Replacements in a minibinder against peptide deformylase

The target is peptide deformylase from Nitrosococcus oceani: MAILNILHYPDPRLRRKAQPVAAVDKSIKKLADDMLETMYQAPGIGLAAVQVNVPKQVVVIDISEDKSSPLVLINPEIVARQGKAESEEGCLSVPEIFEPVTRAAEITVHYLDREGQKQELQTQELLATCIQHELDHLEGKLFIDYFSTLKRQRIRKKAEKRQRLSA

The starting binder, 88 residues long: MRVTISEYIKHIIREIVREYFEEYGIKEDFEKMVEEVYEELVERVAKSSGARGLSVEEEFERILSGGERKFLFEMIREILEEKLEKLQ

In silico complex, binder last:
């Protein structure tokens, strides 16, 4: 398994719209496995393929404390949303920023698993928040898009400075 | 996605509280119970973190990463059971 390079805001590749996966083949399974290792090493609880420069509809999540519950979502689509909940979110592509974001409290999501089988999941709380966060990446959206203009400008300046110092 | 340690601890508490509420048919305010358990947990952890010269957040990180997760779960369950017993 390989550790993939995570793109950082304001990299324009984070704004791409991910394309559906036509078939869950060996290369997609390898991508998902590499993304899980990348996520665990970072560390994070969710990662979208767009963040590792692959504009495909592949998401990996693990909210367990011991890496025992990996979840692979391929071609995911939220088909129902109910309620609202606010929680602090962070993003592997926007380092050092944690801010409140409002999401649906409960969701129903349809997806293909790692074996290509159709799945339906109804969930709430942290997993629901994480799924919504990651699916935004597939549409080229970042959680900072929900912030005020002033806050986004401050975050952008910090990100550009960090990028120059690490170049 | 990343989460803060405090948000992650609250996630663990929610899972345990839900388990008890569903198993025993408890009708109390779910979110209020989660908050009360969290506050009591923080208070108990603050005692041991002070002894080690750690912040509460650093102590939670130590517990989760150091293989002491079982003790954390048991402490949460103990706190929850104590609070539910007082409501009887």
């Amino acid at each position: 398994m390989a550790i993939l390079n995570i793109l950082h805001y304001p990299d324009p590749r984070l704004r791409r719209k991910a394309q559906p996966v036509a078939a869950v083949d060996k290369s997609i399974k390898k991508l998902a496995d590499d993304m899980l290792e990348t996520m665990y090493q970072a560390p994070g609880i969710g990662l979208a393929a767009v963040q590792v420069n692959v504009p495909k509809q592949v998401v990996v999540i693990d909210i367990s404390e011991d890496k025992s519950s990996p979840l692979v979502l391929i071609n995911p689509e939220i088909v129902a949303r109910q309620g609202k909940a606010e929680s602090e979110e962070g993003c592997l592509s926007v380092p050092e920023i944690f801010e409140p974001v409002t999401r649906a409290a409960e969701i129903t999501v349809h997806y293909l698993d790692r074996e290509g089988q159709k799945q339906e999941l109804q969930t709430q709380e942290l997993l629901a928040t994480c799924i919504q966060h990651e699916l935004d990446h597939l549409e080229g959206k970042l959680f900072i898009d929900y912030f005020s203009t002033l806050k986004r400008q401050r975050i952008r300046k910090k990100a550009e400075k960090r990028q120059r110092l690490s170049a | 996605m990343r989460v803060t340690i405090s948000e992650y601890i609250k996630h663990i508490i929610r899972e345990i509280v839900r388990e008890y509420f569903e198993e025993y048919g408890i009708k109390e305010d779910f979110e209020k119970m989660v908050e009360e358990v969290y506050e009591e947990l923080v208070e108990r952890v603050a005692k041991s973190s002070g002894a080690r010269g750690l912040s509460v957040e650093e102590e939670f990180e130590r517990i989760l990463s150091g293989g002491e997760r079982k003790f954390l779960f048991e402490m949460i369950r103990e706190i929850l059971e104590e609070k539910l017993e007082k409501l009887q």

Every structure and binding effect described here is a computer prediction, not a measurement.

Q: Round 1 tries M1L/T4L/E15N on the starting binder. In its N-terminal loop, M1 nestles among target I45, E89, T129, C130 and H133, and T4 touches target F98. E15, in helix 1, lies near the like-charged target E125. How does the variant fare?

A: It comes out level in the prediction, so the starting design remains the parent, the best design so far. L1 keeps the backbone hydrogen bonds to target I45, G46 and E134 but loses T129, while L4 adds target E88. N15 removes the like-charge pairing, and binder R14 forms a salt bridge with target E125, all without net benefit.

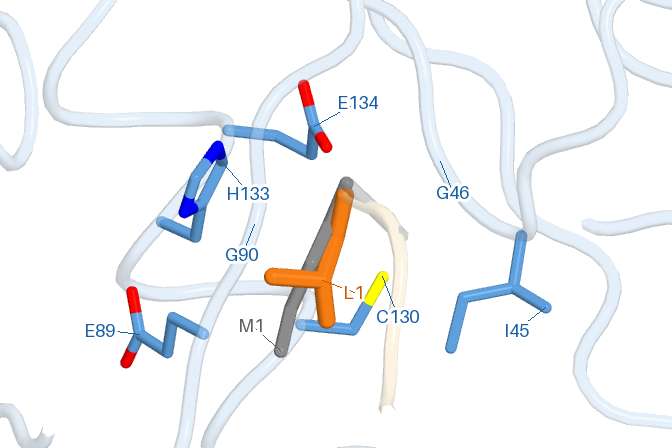
M1L is shown with the old side chain gray, the new one orange and target residues, including I45, C130 and H133, blue. Only one of the repeated predictions is pictured each time, with dashes for its possible hydrogen bonds; a bond that most other predictions lack is treated as absent in the text.

Q: Round 2 makes Y8L/S55T/S65P. Y8, in helix 1, hydrogen bonds to the backbone of target I63, S64 and E65 and rests against I63, E65 and L126. Binder S55 (loop) and S65 (helix 3) make no lasting target contact. What happens?

A: The variant ties in silico, and the parent stays. L8 touches only target E65, and the other replacements make no contact. Binder R2 now meets target C91, binder I12 meets target E65, and the R14 salt bridge appears, perhaps offsetting the lost tyrosine contacts.

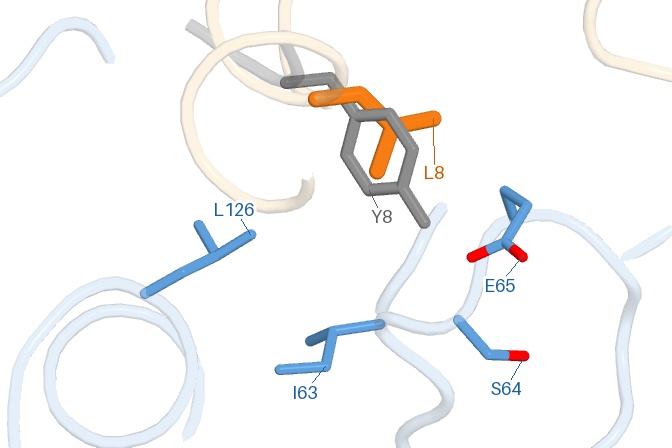
Y8L is shown with target I63, S64, E65 and L126.

Q: Round 3 tries Y8M/A46V/S55L, giving a flexible side chain to the same position beside target I63 to E65. Binder A46 (helix 2) and S55 lie off the interface. What is the effect?

A: The computed effect is neutral, and nothing is carried forward. Like leucine, M8 keeps only target E65, and the same contacts appear elsewhere. This suggests that the tyrosine's hydrogen bonds are dispensable.

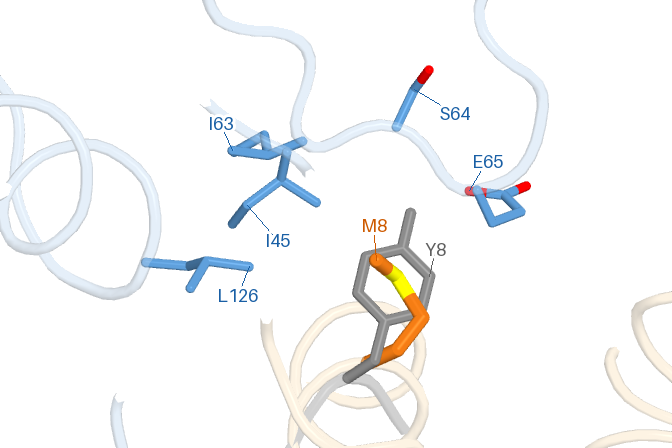
Y8M appears near target I45, I63, E65 and L126.

Q: Round 4 introduces R2V/H11V. Loop residue R2 pairs its backbone with target G90 and lies against G90, L92 and F98. H11, in helix 1, touches target I63 and L126. How do the valines compare?

A: They come out far behind in the prediction and are dropped. V2 keeps the arginine's partners, whereas V11 retains target L126 but loses I63. Short, branched valine may fill either site less well, and it is a poor helix former. Still, the contact changes are modest for so large a loss, and neither replacement can be blamed alone.

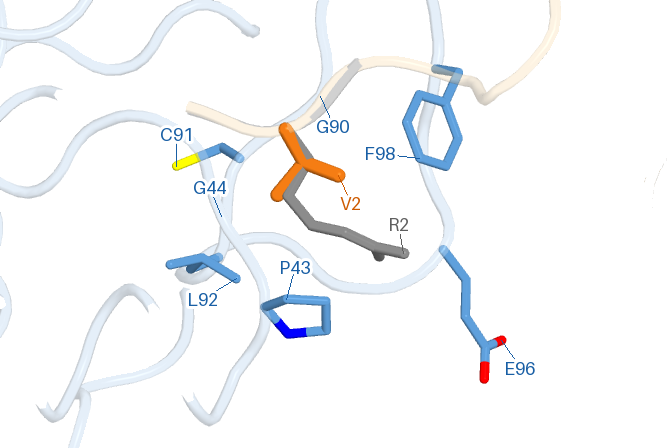
R2V is drawn with target G90, C91, L92 and F98.

Q: Round 5 makes E7Q/Y8F in helix 1. E7 only grazes target S87 and E88, while Y8 hydrogen bonds to the target backbone from I63 to E65. What follows from removing a charge and a hydroxyl?

A: The pair outperforms the parent in silico and is carried forward. Q7 rests against target E88 and hydrogen bonds to its backbone, and F8 lies against target I63 and E65. Binder H11 and R69 gain hydrogen bonds to the backbone of target I63 and E65, respectively. A neutral amide plausibly suits the acidic E88 better than glutamate does, though the replacements are not tested separately. The R14 salt bridge also forms, but it accompanied the earlier ties and the loss too.

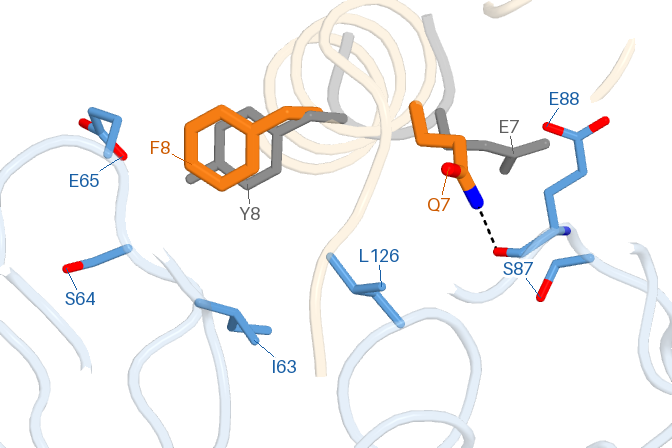
E7Q/Y8F is shown with target I63, E65, S87 and E88.

Q: Round 6 tries I12V/F30L. I12, in helix 1, brushes target E65, and F30, in helix 2, just reaches target E125. Does shrinking them matter?

A: The prediction is essentially unchanged, so the parent stands. V12 still brushes target E65, and L30 loses contact. Binder F8 shifts from target I63 to S64, and the R14 salt bridge disappears, suggesting that this bridge is not decisive.

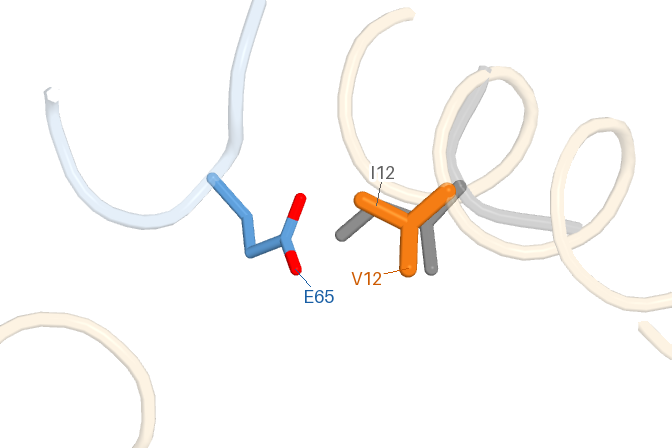
I12V is shown beside target E65.

Q: Round 7 combines V3I/F8Y/F73I. Loop residue V3 touches target I45, F8 touches target I63 and E65, and F73, in helix 4, leans on target E65. What is the result?

A: The combination is computed to be unfavorable and is discarded. I3 adds target L126, Y8 trades target I63 for I45 without regaining its original hydrogen bonds, and I73 leaves the interface. Binder Q7 loses its packing against target E88, and H11 and R69 lose their bonds to the target backbone, although R69 gains a salt bridge with target E65. Undoing contacts gained in round 5 may explain the setback, but no single cause is isolated.

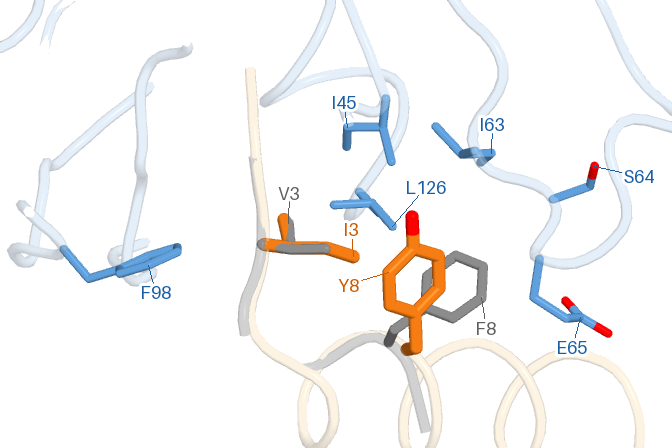
V3I/F8Y appears with target I45, I63, E65 and L126.

Q: Round 8 makes E22K/V37I/K70E in helices 1, 2 and 4. None of the old residues steadily contacts the target. How does the design respond?

A: It matches the parent in silico and is not kept. The new side chains also stay off the target, which may be why the charge reversals matter little. Binder H11 loses its hydrogen bond to target I63 at no evident cost.

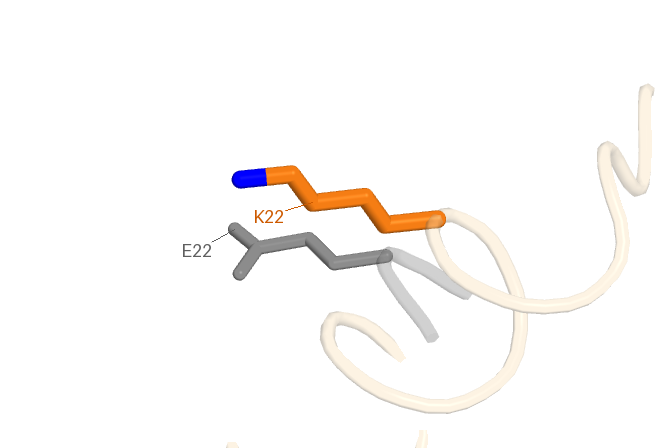
E22K is shown, with no target residue close enough to draw.

Q: Round 9 tries S49A/S65E, replacing binder serines in helices 2 and 3 that have no target partner. What changes?

A: The two designs come out even in the prediction, and the parent remains. Neither new residue reaches the target. Binder F8 again slips from target I63 to S64, a shift that seems tolerated.

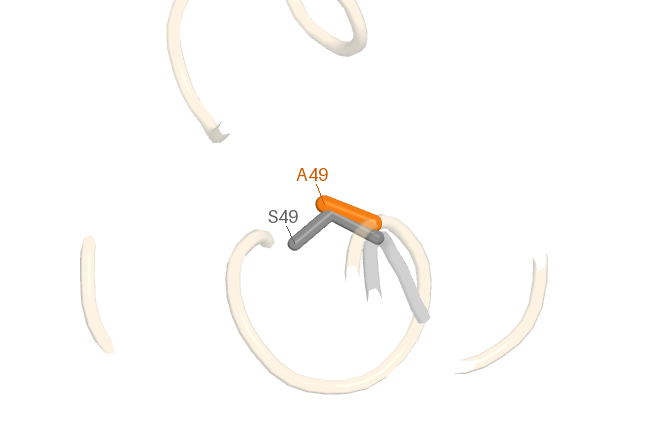
S49A is pictured without any nearby target residue.

Q: Round 10 makes I9M/S65E/F73L. Binder I9 (helix 1) and S65 have no stable target contact, while F73 rests on target E65. How does this set do?

A: It comes out slightly ahead in the prediction and becomes the parent. L73 only skims target E65, and binder M9 and E65 make no steady contact. The aromatic ring at position 73 thus seems unnecessary, but the contacts do not explain the gain.

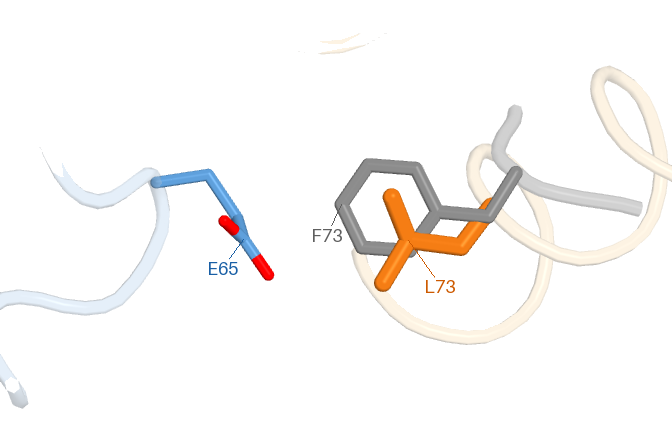
F73L is drawn beside target E65.

Q: Round 11 introduces T4P/G50E. T4 touches target F98 from the N-terminal loop, and G50, in helix 2, is off the interface. What is the outcome?

A: The pair is computed to be slightly favorable and is kept. P4 touches both target F98 and E88, while binder Q7 loses its packing against E88. Proline may stiffen the loop in its bound shape, and glutamate generally supports a helix better than glycine, so either could contribute.

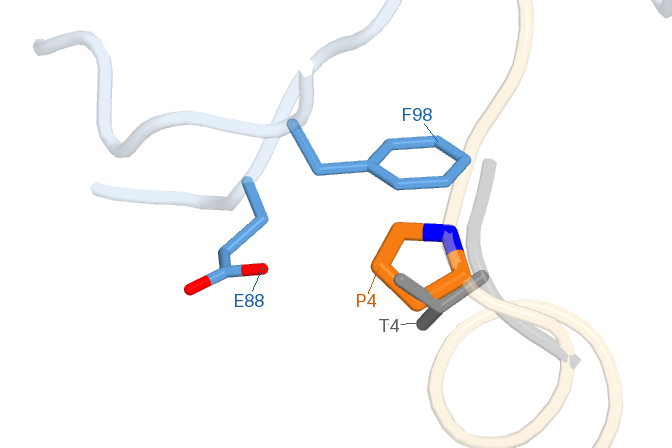
T4P is shown with target E88 and F98.

Q: Round 12 tries E23K/Y24H/V42S. Binder E23 and Y24 lie in helix 1 and V42 in helix 2, all without lasting target contact. How does the variant compare?

A: It slightly outperforms the parent in silico and takes its place. The new residues gain no target partners, so contacts offer no explanation. An indirect effect on the fold or overall charge is possible.

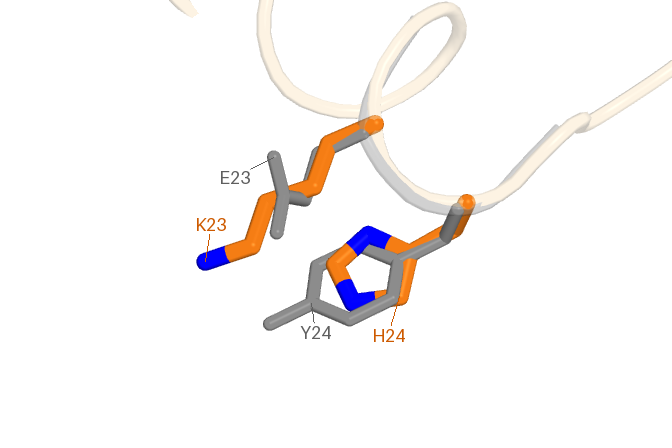
E23K/Y24H is shown, with no target residue in drawing range.

Q: Round 13 makes I12V/L87A. In this parent I12 lies against target E65, while binder L87, in helix 4, has no target partner. What do smaller side chains do?

A: They are computed to be neutral, leaving the parent in place. V12 makes only glancing contact with target E65, and A87 makes none. The extra methyl group of isoleucine appears to add little.

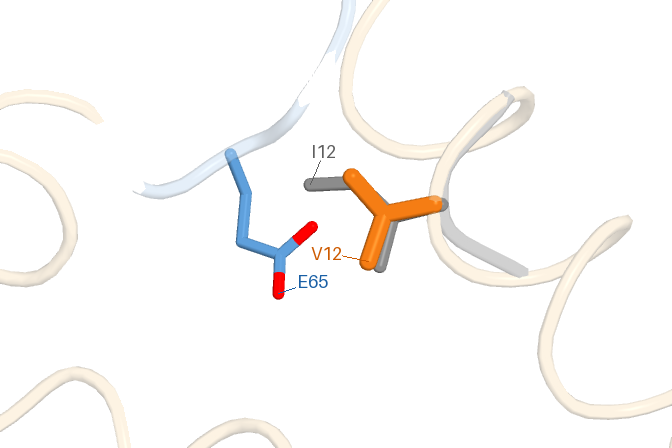
I12V appears next to target E65.

Q: Round 14 tries E28L/K86E. Binder E28, in a loop, and K86, in helix 4, both sit outside the interface. Does altering their charges register?

A: The variant draws level in silico and is set aside. Neither new residue engages the target, and an added contact between binder F8 and target L126 brings no evident advantage.

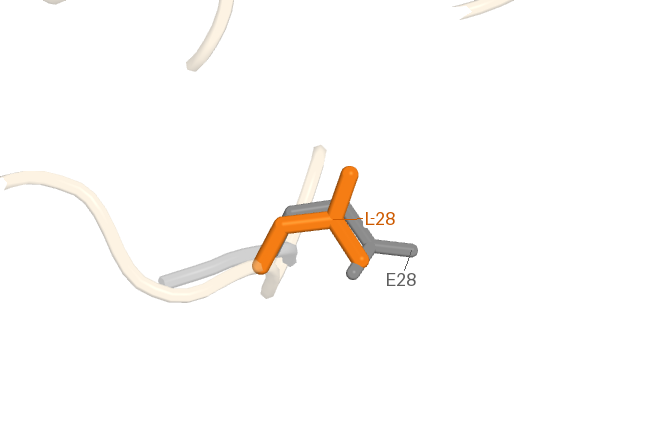
E28L is pictured with no target residue near enough to include.

Q: Round 15 pairs I12V/E85K. I12 touches target E65, and binder E85, in helix 4, makes no steady contact. How does this pairing fare?

A: Neither design leads in the prediction, so the parent is retained. V12 loosens against target E65, K85 stays clear, and binder F8 adds target I45, while binder R69 loses target D66. Position 12 again seems to accept either branched side chain.

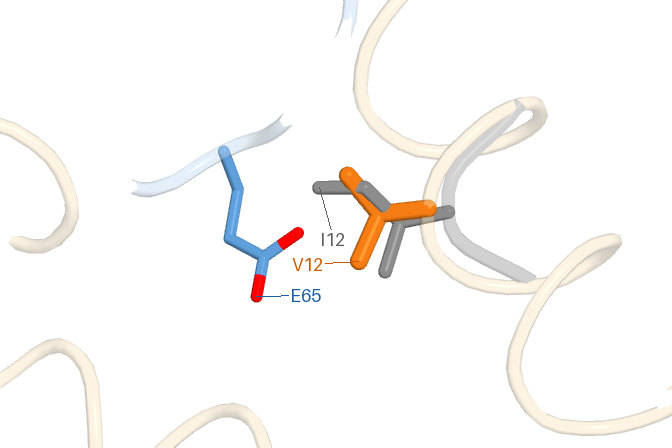
I12V is drawn with target E65.

Q: Round 16 makes M1S/R69H. M1 fills the site lined by target I45, E89, T129, C130 and H133. R69, in helix 4, touches target E65 and D66 and hydrogen bonds to the E65 backbone. What happens?

A: The computed result is a tie, and the parent stays. S1 packs only against target H133, but keeps the backbone hydrogen bonds and adds a side-chain bond to target E134. H69 keeps its packing and loses its hydrogen bond. The new serine bond, along with one from binder R2 to the backbone of target P43, may compensate for the lost contacts.

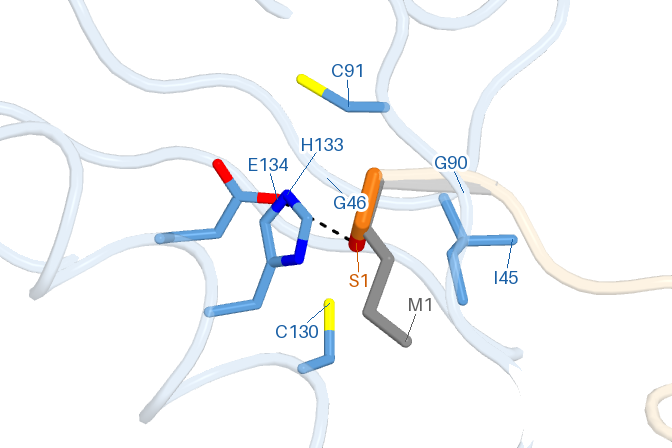
M1S is shown with target I45, G46, H133 and E134.

The best design is the parent from round 12, which carries T4P/E7Q/Y8F/I9M/E23K/Y24H/V42S/G50E/S65E/F73L and comes out far ahead of the start in the prediction: MRVPISQFMKHIIREIVREYFEKHGIKEDFEKMVEEVYEELSERVAKSSEARGLSVEEEFERILEGGERKFLLEMIREILEEKLEKLQ

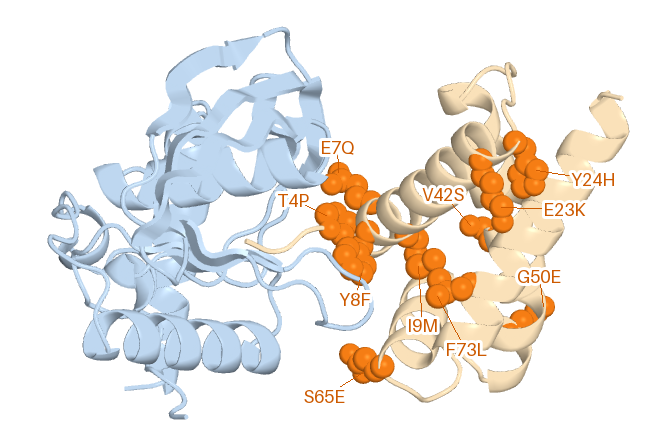
The final complex is shown with the target pale blue, the binder pale orange and side chains that differ from the start as orange spheres.

The predictions favor a binder whose N-terminal backbone hydrogen bonds to target I45, G46, G90 and E134. Position 1 accepts methionine, leucine or serine, each of which preserves its backbone bonds. In the best design, R2 lies across target L92 and F98, V3 meets target I45, and P4 touches target E88 and F98.

Along helix 1, the favored combination is a neutral Q7 beside target E88, a nonpolar F8 against target I63 and E65, and H11 reaching target I63 and L126. Binder R14 and R18 offer positive charge to target E125, although the R14 bridge seems optional. Position 69 meets target E65 and D66 with either arginine or histidine, and rounds confined to positions off the interface bring slight gains at most. The combinations to avoid, according to the predictions, are R2V/H11V above all and also V3I/F8Y/F73I, both of which weaken contact with target I63.